# Shaping a minibinder for a DUF3795 domain-containing protein

A leucine on a loop, followed by a glycine and a proline, marks the site where a 91-residue minibinder meets its target, a DUF3795 domain-containing protein from Uliginosibacterium sp. Every structure and binding outcome here is computed, not measured in a laboratory.

Target sequence: MNKELIAYCGLYCGGCRVYQATQAGKPEHYEDGSPMVCTGCRSLGPVAAWCDTQCAIKQCCRDRGVDNCLACDDNPCDKMTGFMQDPAYPYHLEVQDNMTRLREIGPDAWVRAMEARYRCKACAQTFNWFERTCSACGQPTP

Starting binder: GLFSGMSKEEIFDYIYDKIVEFLERKGLYDYAEEARELRDEMWDFFEDYYDRYGPQSLDQSGARLFEFLFYLIGDEKKGYRIEREFVKFLQ

In silico complex, binder last:
Amino acid sequence: MNKELIAYCGLYCGGCRVYQATQAGKPEHYEDGSPMVCTGCRSLGPVAAWCDTQCAIKQCCRDRGVDNCLACDDNPCDKMTGFMQDPAYPYHLEVQDNMTRLREIGPDAWVRAMEARYRCKACAQTFNWFERTCSACGQPTP
Amino acid sequence: GLFSGMSKEEIFDYIYDKIVEFLERKGLYDYAEEARELRDEMWDFFEDYYDRYGPQSLDQSGARLFEFLFYLIGDEKKGYRIEREFVKFLQ
């Protein structure tokens, strides 16, 4: 049902700032003024340009016929290792644990758990992948 | 973007015809027949996509409609494997 929120790489799309802006009806814009819209890289809706055409993890999964990298015999490969170790995106470190949890509890329970994980326990505002402190109320995020 | 002056119906017809042509050129005749049988469902999907999100690029719109066809057929993985070729063909 909510498979569109489970990225090929193991990220939860509901934590993405571009996804959140799209769902709020207030999309961000590229430098040329066109709207930056994303409904998830596994969805049948629009996908942010980089995720749609440049993501090597997505393309590799599609080429191999696997739903995510945990199902791949080569895991962890150089693509996944490089993805996890990118210092610009610290939350990428979580993706192997995310995929392990997905295998353990299934897609519906996983999406519900991730939705709860990215909701501030103090004020119920949704926060994004980069946030370690709720921008609305200042409380630590899990 | 590239659909200036085309109605959503004209955009759909262009992409749909390219999907059927691509599948036939690949020798995938059963899939092409499925696309013919599922045209109304594909239109319903495209209309909702266009009405909700507006015109997207030809490549992205074509990819989503192609993906939807293979979702309906129940063979999403086959669709993903040949999608890049289809998007190139759509150009």

In the starting model, binder residues F45, Y49 and Y53 of helix 2 lie against the target's L44–P46 loop. From helix 3, binder Q60 and R64 reach that loop and target D52, while binder E67 pairs with target R62. Helix 4 meets the target around R62, D63 and G65. Each variant is compared with the parent sequence, meaning the best design so far.

## 1. Y49K/Y53Q/E67P

Is the Y49K/Y53Q/E67P variant predicted to improve on the parent sequence? No, it is a large step backward.

Both binder tyrosines rest on target P46, and binder E67 forms a salt bridge with target R62. The variant cannot be placed reliably on the target. Lost rings, a lost charge or a proline distorting helix 3 could each be responsible.

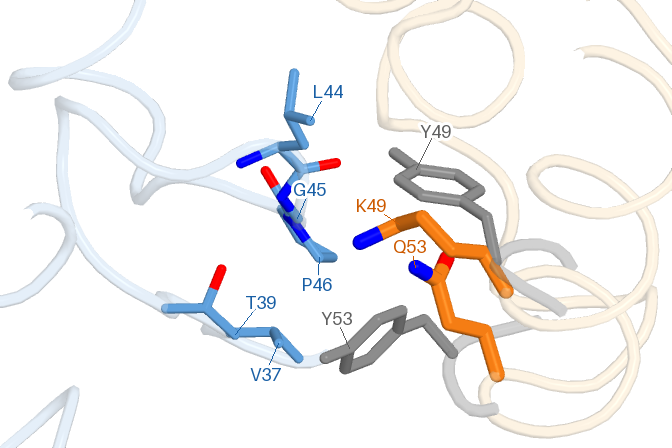
Y49K/Y53Q on the parent's pose near target T39, G45 and P46, with old side chains gray, new ones orange and target residues blue. Only one of the repeated predictions is pictured each time, with dashes for its possible hydrogen bonds; the description keeps to bonds found in a majority of the models.

## 2. S57G/K77R

Is S57G/K77R expected to bind more strongly than the parent sequence? Yes, it is predicted to be stronger, and both changes carry forward.

In helix 4, binder K77 hydrogen-bonds to the backbone of target G65. Arginine instead bonds to the backbone of target D63 and lies against target R64 and G65. In helix 3, binder G57 grazes target P46, where serine has no steady contact. Arginine's broad hydrogen-bonding tip may suit this helix end, though neither change is tested alone.

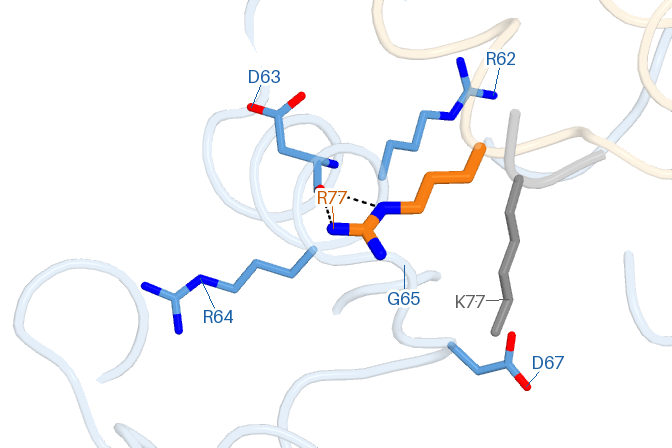
K77R beside target D63, R64 and G65.

## 3. E67I

Can you tell whether E67I damages the modelled interface? Yes, predicted binding suffers greatly.

Isoleucine cannot keep the salt bridge from binder helix 3 to target R62, and no dependable binding arrangement emerges. Since this change stands alone, it suggests that the acidic side chain matters.

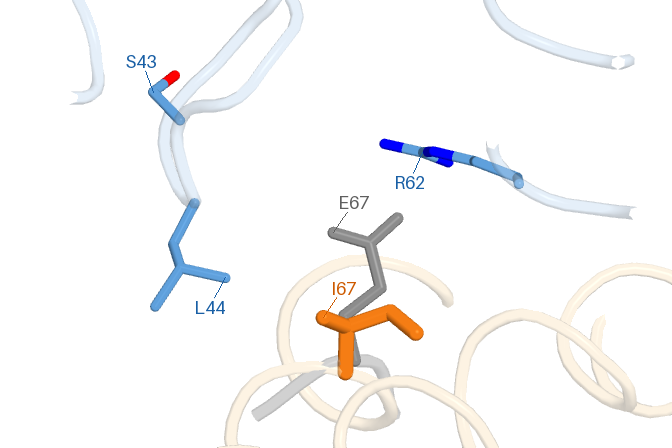
E67I with target S43, L44 and R62.

## 4. Y71K

Is Y71K predicted to be an improvement on the parent sequence? Yes, an improvement, and it joins the parent sequence.

Binder Y71, in helix 3, has no steady contact with the target, and lysine only brushes target L44. The contacts do not explain the gain.

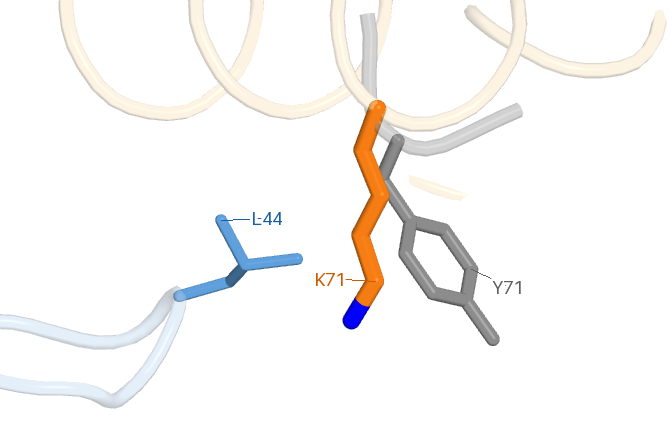
Y71K near target L44.

## 5. R64Q/R77Q/E83W

Is R64Q/R77Q/E83W a stronger predicted binder than the parent sequence? No, it is computed to be far weaker.

At binder position 64, glutamine hydrogen-bonds to the backbone of target G45 but gives up the salt bridge to target D52. Binder Q77 loses the bond to the backbone of target D63. In helix 4, W83 only skims the target, as E83 does in this parent. The lost arginine contacts are plausible causes, but the effects cannot be separated.

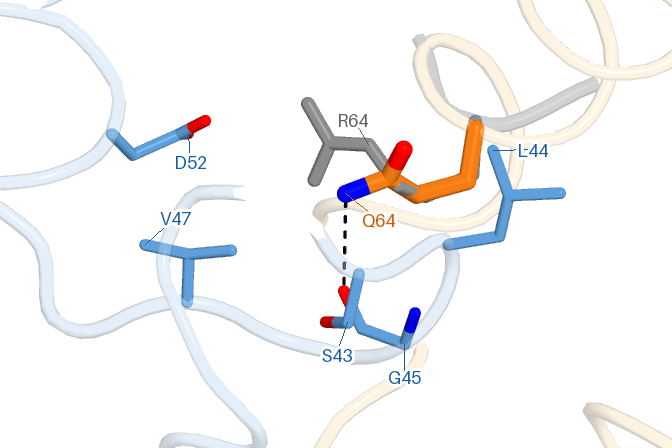
Binder R64Q among target L44, G45 and D52.

## 6. Y49I

Does Y49I damage the predicted interface? Yes, binding is expected to suffer.

Binder Y49 covers target G45 and P46, whereas isoleucine reaches only P46. Neighbouring binder Y53 also loses touch with G45. A flat ring probably fits this stretch of loop better than a shorter, branched side chain.

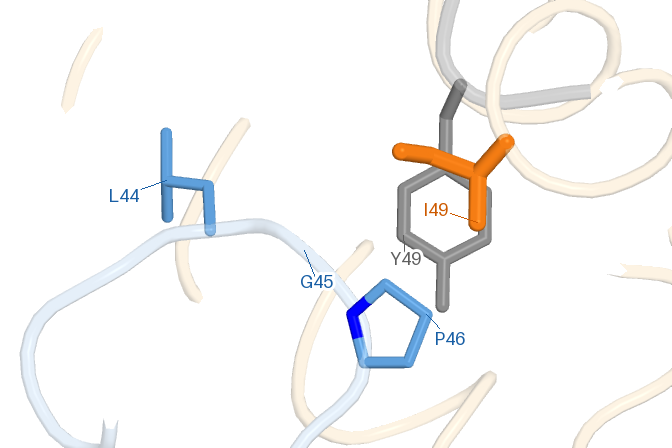
Y49I beside target L44, G45 and P46.

## 7. F68Y/Y80D

Would you expect F68Y/Y80D to improve on the parent sequence? No, the prediction is a step backward.

In helix 3, binder F68 rests against target L44, which tyrosine hardly reaches. In helix 4, aspartate keeps binder Y80's contact with target R62 and adds a salt bridge. That new charge pair apparently fails to offset looser contact with the leucine, loss of the ring at 80, or both.

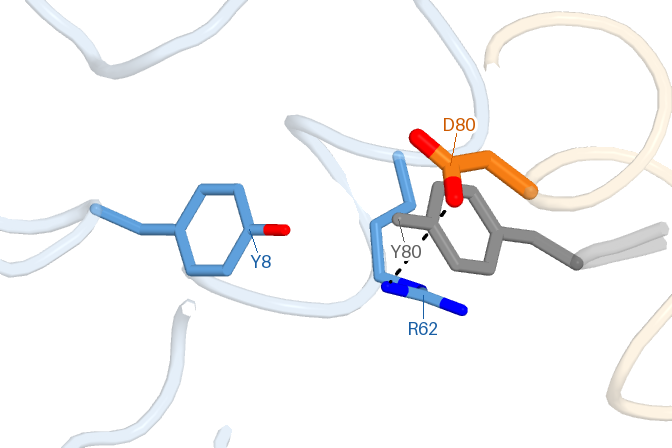
Y80D with target Y8 and R62.

## 8. E67R/R81H

Is E67R/R81H modelled as a stronger binder than the parent sequence? No, it is predicted to be much weaker.

E67R puts a positive charge where the binder pairs with target R62, while R81H replaces a helix 4 residue that only grazes target D63. The variant finds no convincing position on the target. Charge repulsion is a likely cause, although R81H may contribute.

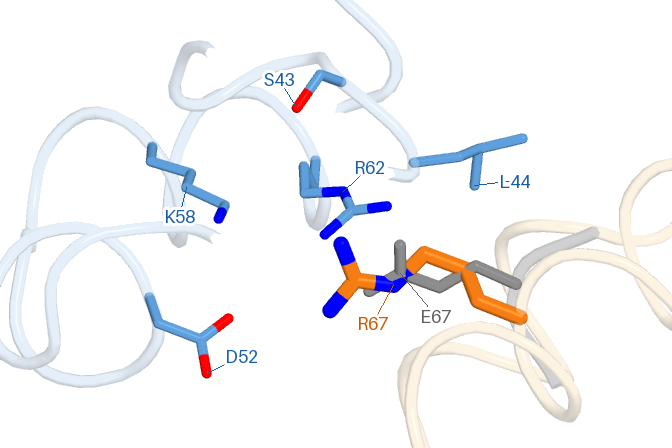
E67R near target D52, K58 and R62.

## 9. R77N/Y80E

Can you tell whether R77N/Y80E harms the interface? Yes, predicted binding suffers.

Binder N77 merely brushes target G65, losing arginine's contacts with target D63 and R64. Binder E80 still lies against target R62, as tyrosine does, but forms no salt bridge. Shorter reach at 77 and the missing ring at 80 may both count.

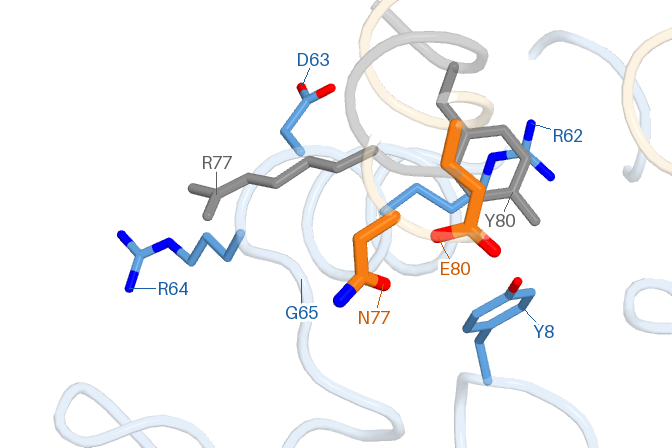
R77N/Y80E with target R62, D63, R64 and G65.

## 10. Y53M/Q60K

Is Y53M/Q60K predicted to improve on the parent sequence? No, it is a major step backward.

Binder Y53 spans target T39, G45 and P46, while methionine touches V37 and P46. Binder K60 lies against target D52, giving up glutamine's contact with target P46 and its hydrogen bond to the V47 backbone. Either change could loosen the hold on the loop, despite new contacts elsewhere.

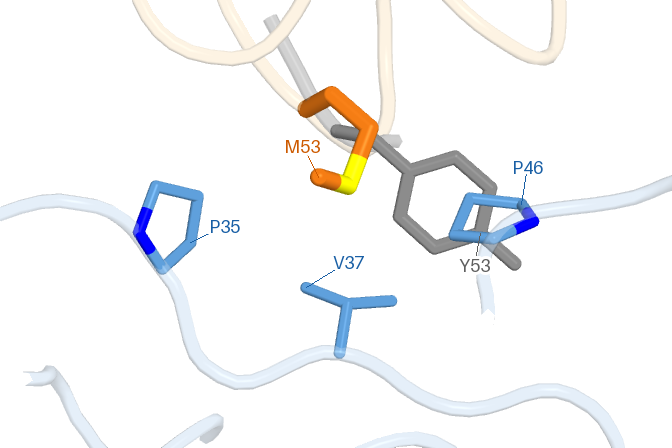
Y53M near target P35, V37 and P46, with the parent binder laid onto the variant's pose.

## 11. Q56A/A63K/K78E

Is Q56A/A63K/K78E a stronger predicted binder than the parent sequence? Yes, it is computed to be stronger, and all three changes carry forward.

In helix 3, binder A63 has no steady target contact, but lysine reaches target D52 and forms a salt bridge. Binder A56 keeps glutamine's contact with target P35 and adds V37. Position 78, in helix 4, makes no lasting contact either way. The added charge pair and a closer fit at 56 may both help, but neither is isolated.

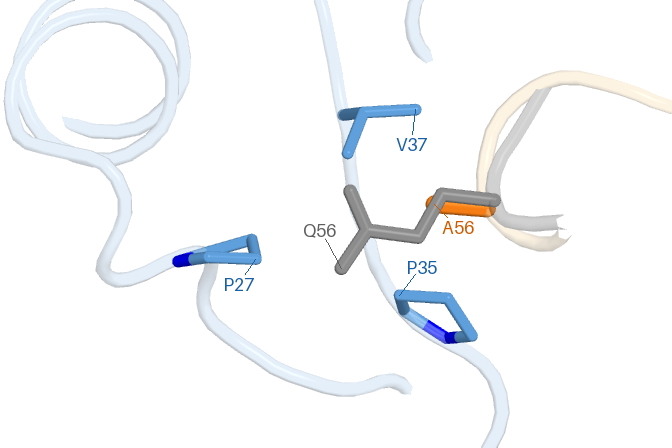
Q56A beside target P27, P35 and V37.

## 12. Y80R

Does Y80R damage the modelled interface? Yes, binding is expected to suffer.

Arginine keeps tyrosine's contact with target R62 and adds a hydrogen bond to its backbone. However, binder R77 loses its bond to target D63, and binder K63 sits less closely against target D52. With acidic replacements also appearing in poorer variants, the aromatic ring may be what suits this position.

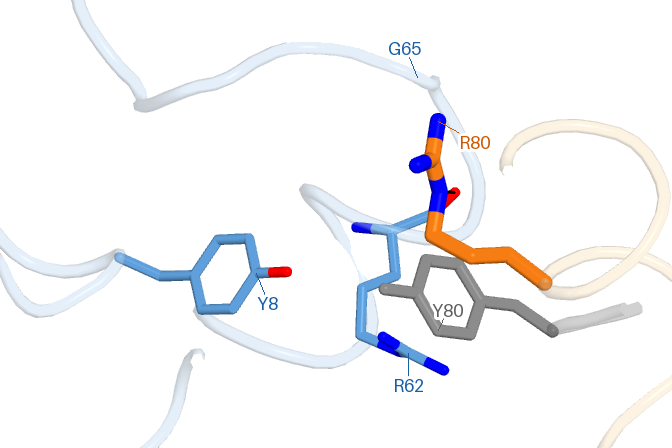
Y80R with target Y8, R62 and G65.

## 13. F45Y/R64K

Would you expect F45Y/R64K to be an improvement on the parent sequence? No, it is a predicted step backward.

Binder Y45 stays on target L44 and adds a hydrogen bond to its backbone. Binder K64 keeps arginine's loop contacts and gains a bond to the backbone of target S43, but loses the salt bridge to target D52. Binder R77's bond to target D63 also goes. These losses may outweigh the gains, though neither change can be singled out.

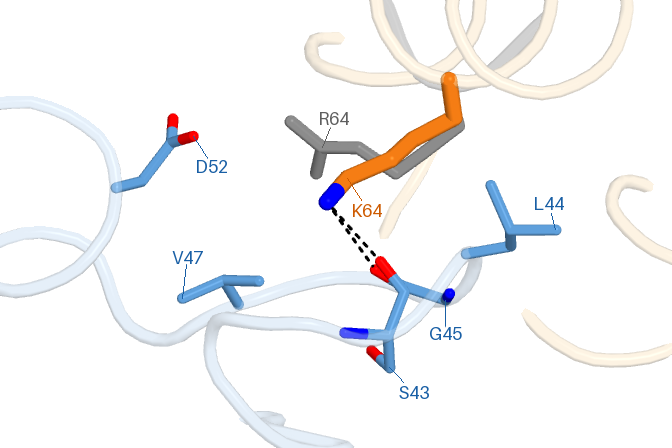
Binder R64K among target S43, L44, G45 and D52.

## 14. R77L

Is R77L expected to bind more strongly than the parent sequence? No, predicted binding is far weaker.

Binder R77 lies against target R64 and hydrogen-bonds to the backbone of target D63. Leucine's side chain cannot make that bond, and the variant's placement becomes uncertain. This position seems to need both length and a positive, hydrogen-bonding tip.

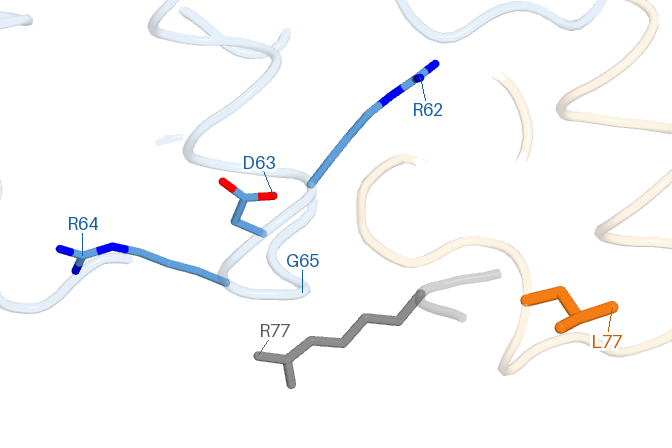
R77L on the parent's pose beside target D63, R64 and G65.

## 15. Q60Y

Can you tell whether Q60Y harms the interface? Yes, predicted binding suffers badly.

Tyrosine still touches target P46 but loses glutamine's contact with target V47, including the backbone hydrogen bond. As lysine also loses that bond, glutamine's amide probably has the reach and shape this spot needs.

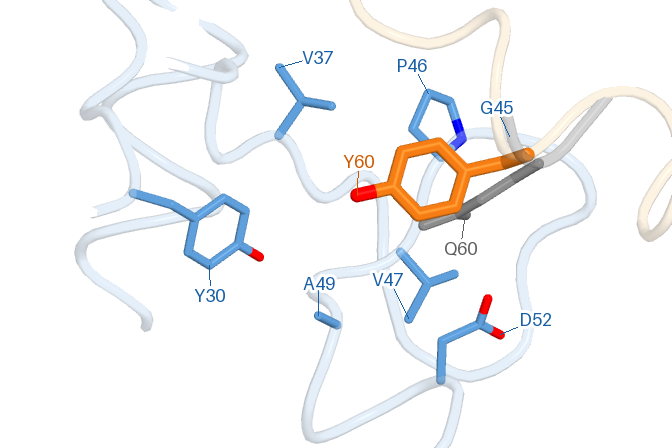
Q60Y near target P46, V47 and D52.

## 16. F45V

Is F45V predicted to improve on the parent sequence? No, it is a large step backward.

Binder F45 presses against target L44, whereas valine makes no steady target contact. Binder R64 also loses its bond to target G45 and sits near the like charges of target K58 and R62. Valine is probably too short to cover the leucine.

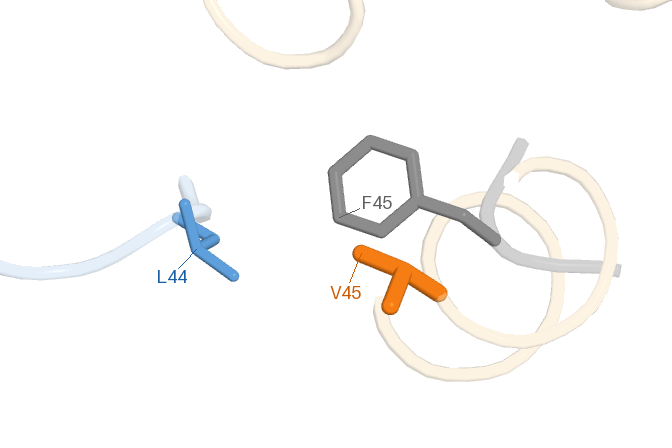
F45V beside target L44.

## 17. E67Y

Is E67Y a stronger predicted binder than the parent sequence? No, it is computed to be much weaker.

Tyrosine lies against target L44 and R62, but glutamate's salt bridge is gone, and binder residues 60, 63 and 64 each lose some contact. Together with the other replacements at 67, this suggests that added surface cannot substitute for the negative charge.

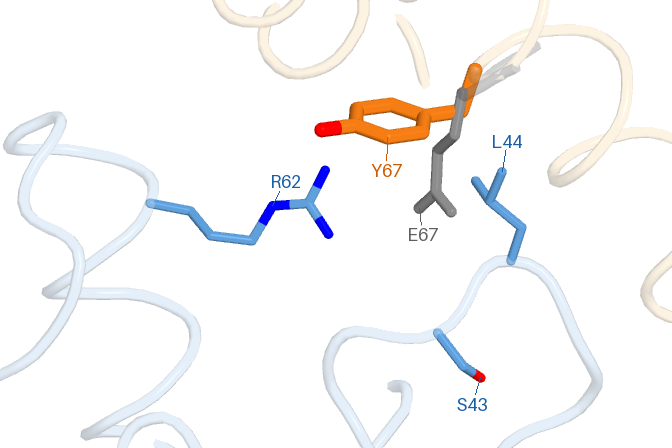
E67Y with target S43, L44 and R62.

## What this target wants from a binder

The best design is variant 11, which carries Q56A/S57G/A63K/Y71K/K77R/K78E. It is predicted to bind far better than the starting binder, and its interface is modelled with confidence.

Final binder: GLFSGMSKEEIFDYIYDKIVEFLERKGLYDYAEEARELRDEMWDFFEDYYDRYGPAGLDQSGKRLFEFLFKLIGDEREGYRIEREFVKFLQ

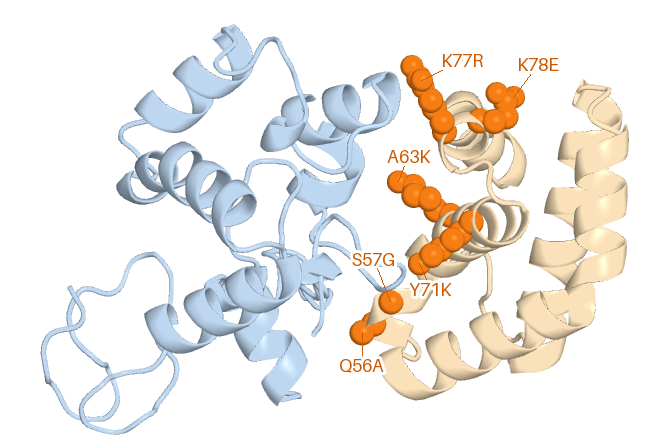
The final complex, with the target pale blue, the binder pale orange and side chains that differ from the start as orange spheres.

Along the target's L44–V47 loop, the predictions favor aromatic binder residues, most clearly F45 and Y49. Binder Y53 and F68 also cover the loop, though neither is changed alone. Glutamine is favored at binder position 60, where it bonds to the backbone of target V47.

Around the charged part of the site, they favor binder E67 opposite target R62, binder Y80 against that same arginine, and binder R77 at the backbone of target D63. Binder K63 and R64 pair with target D52, and a small A56 fits against target P35 and V37, although support for these comes from combined changes.

The predictions argue against removing the acid at binder position 67, shrinking the rings at 45 or 49, enlarging 60, shortening 77 or putting a charge at 80. They also suggest that a new hydrogen bond or salt bridge may not pay off when it displaces existing contacts.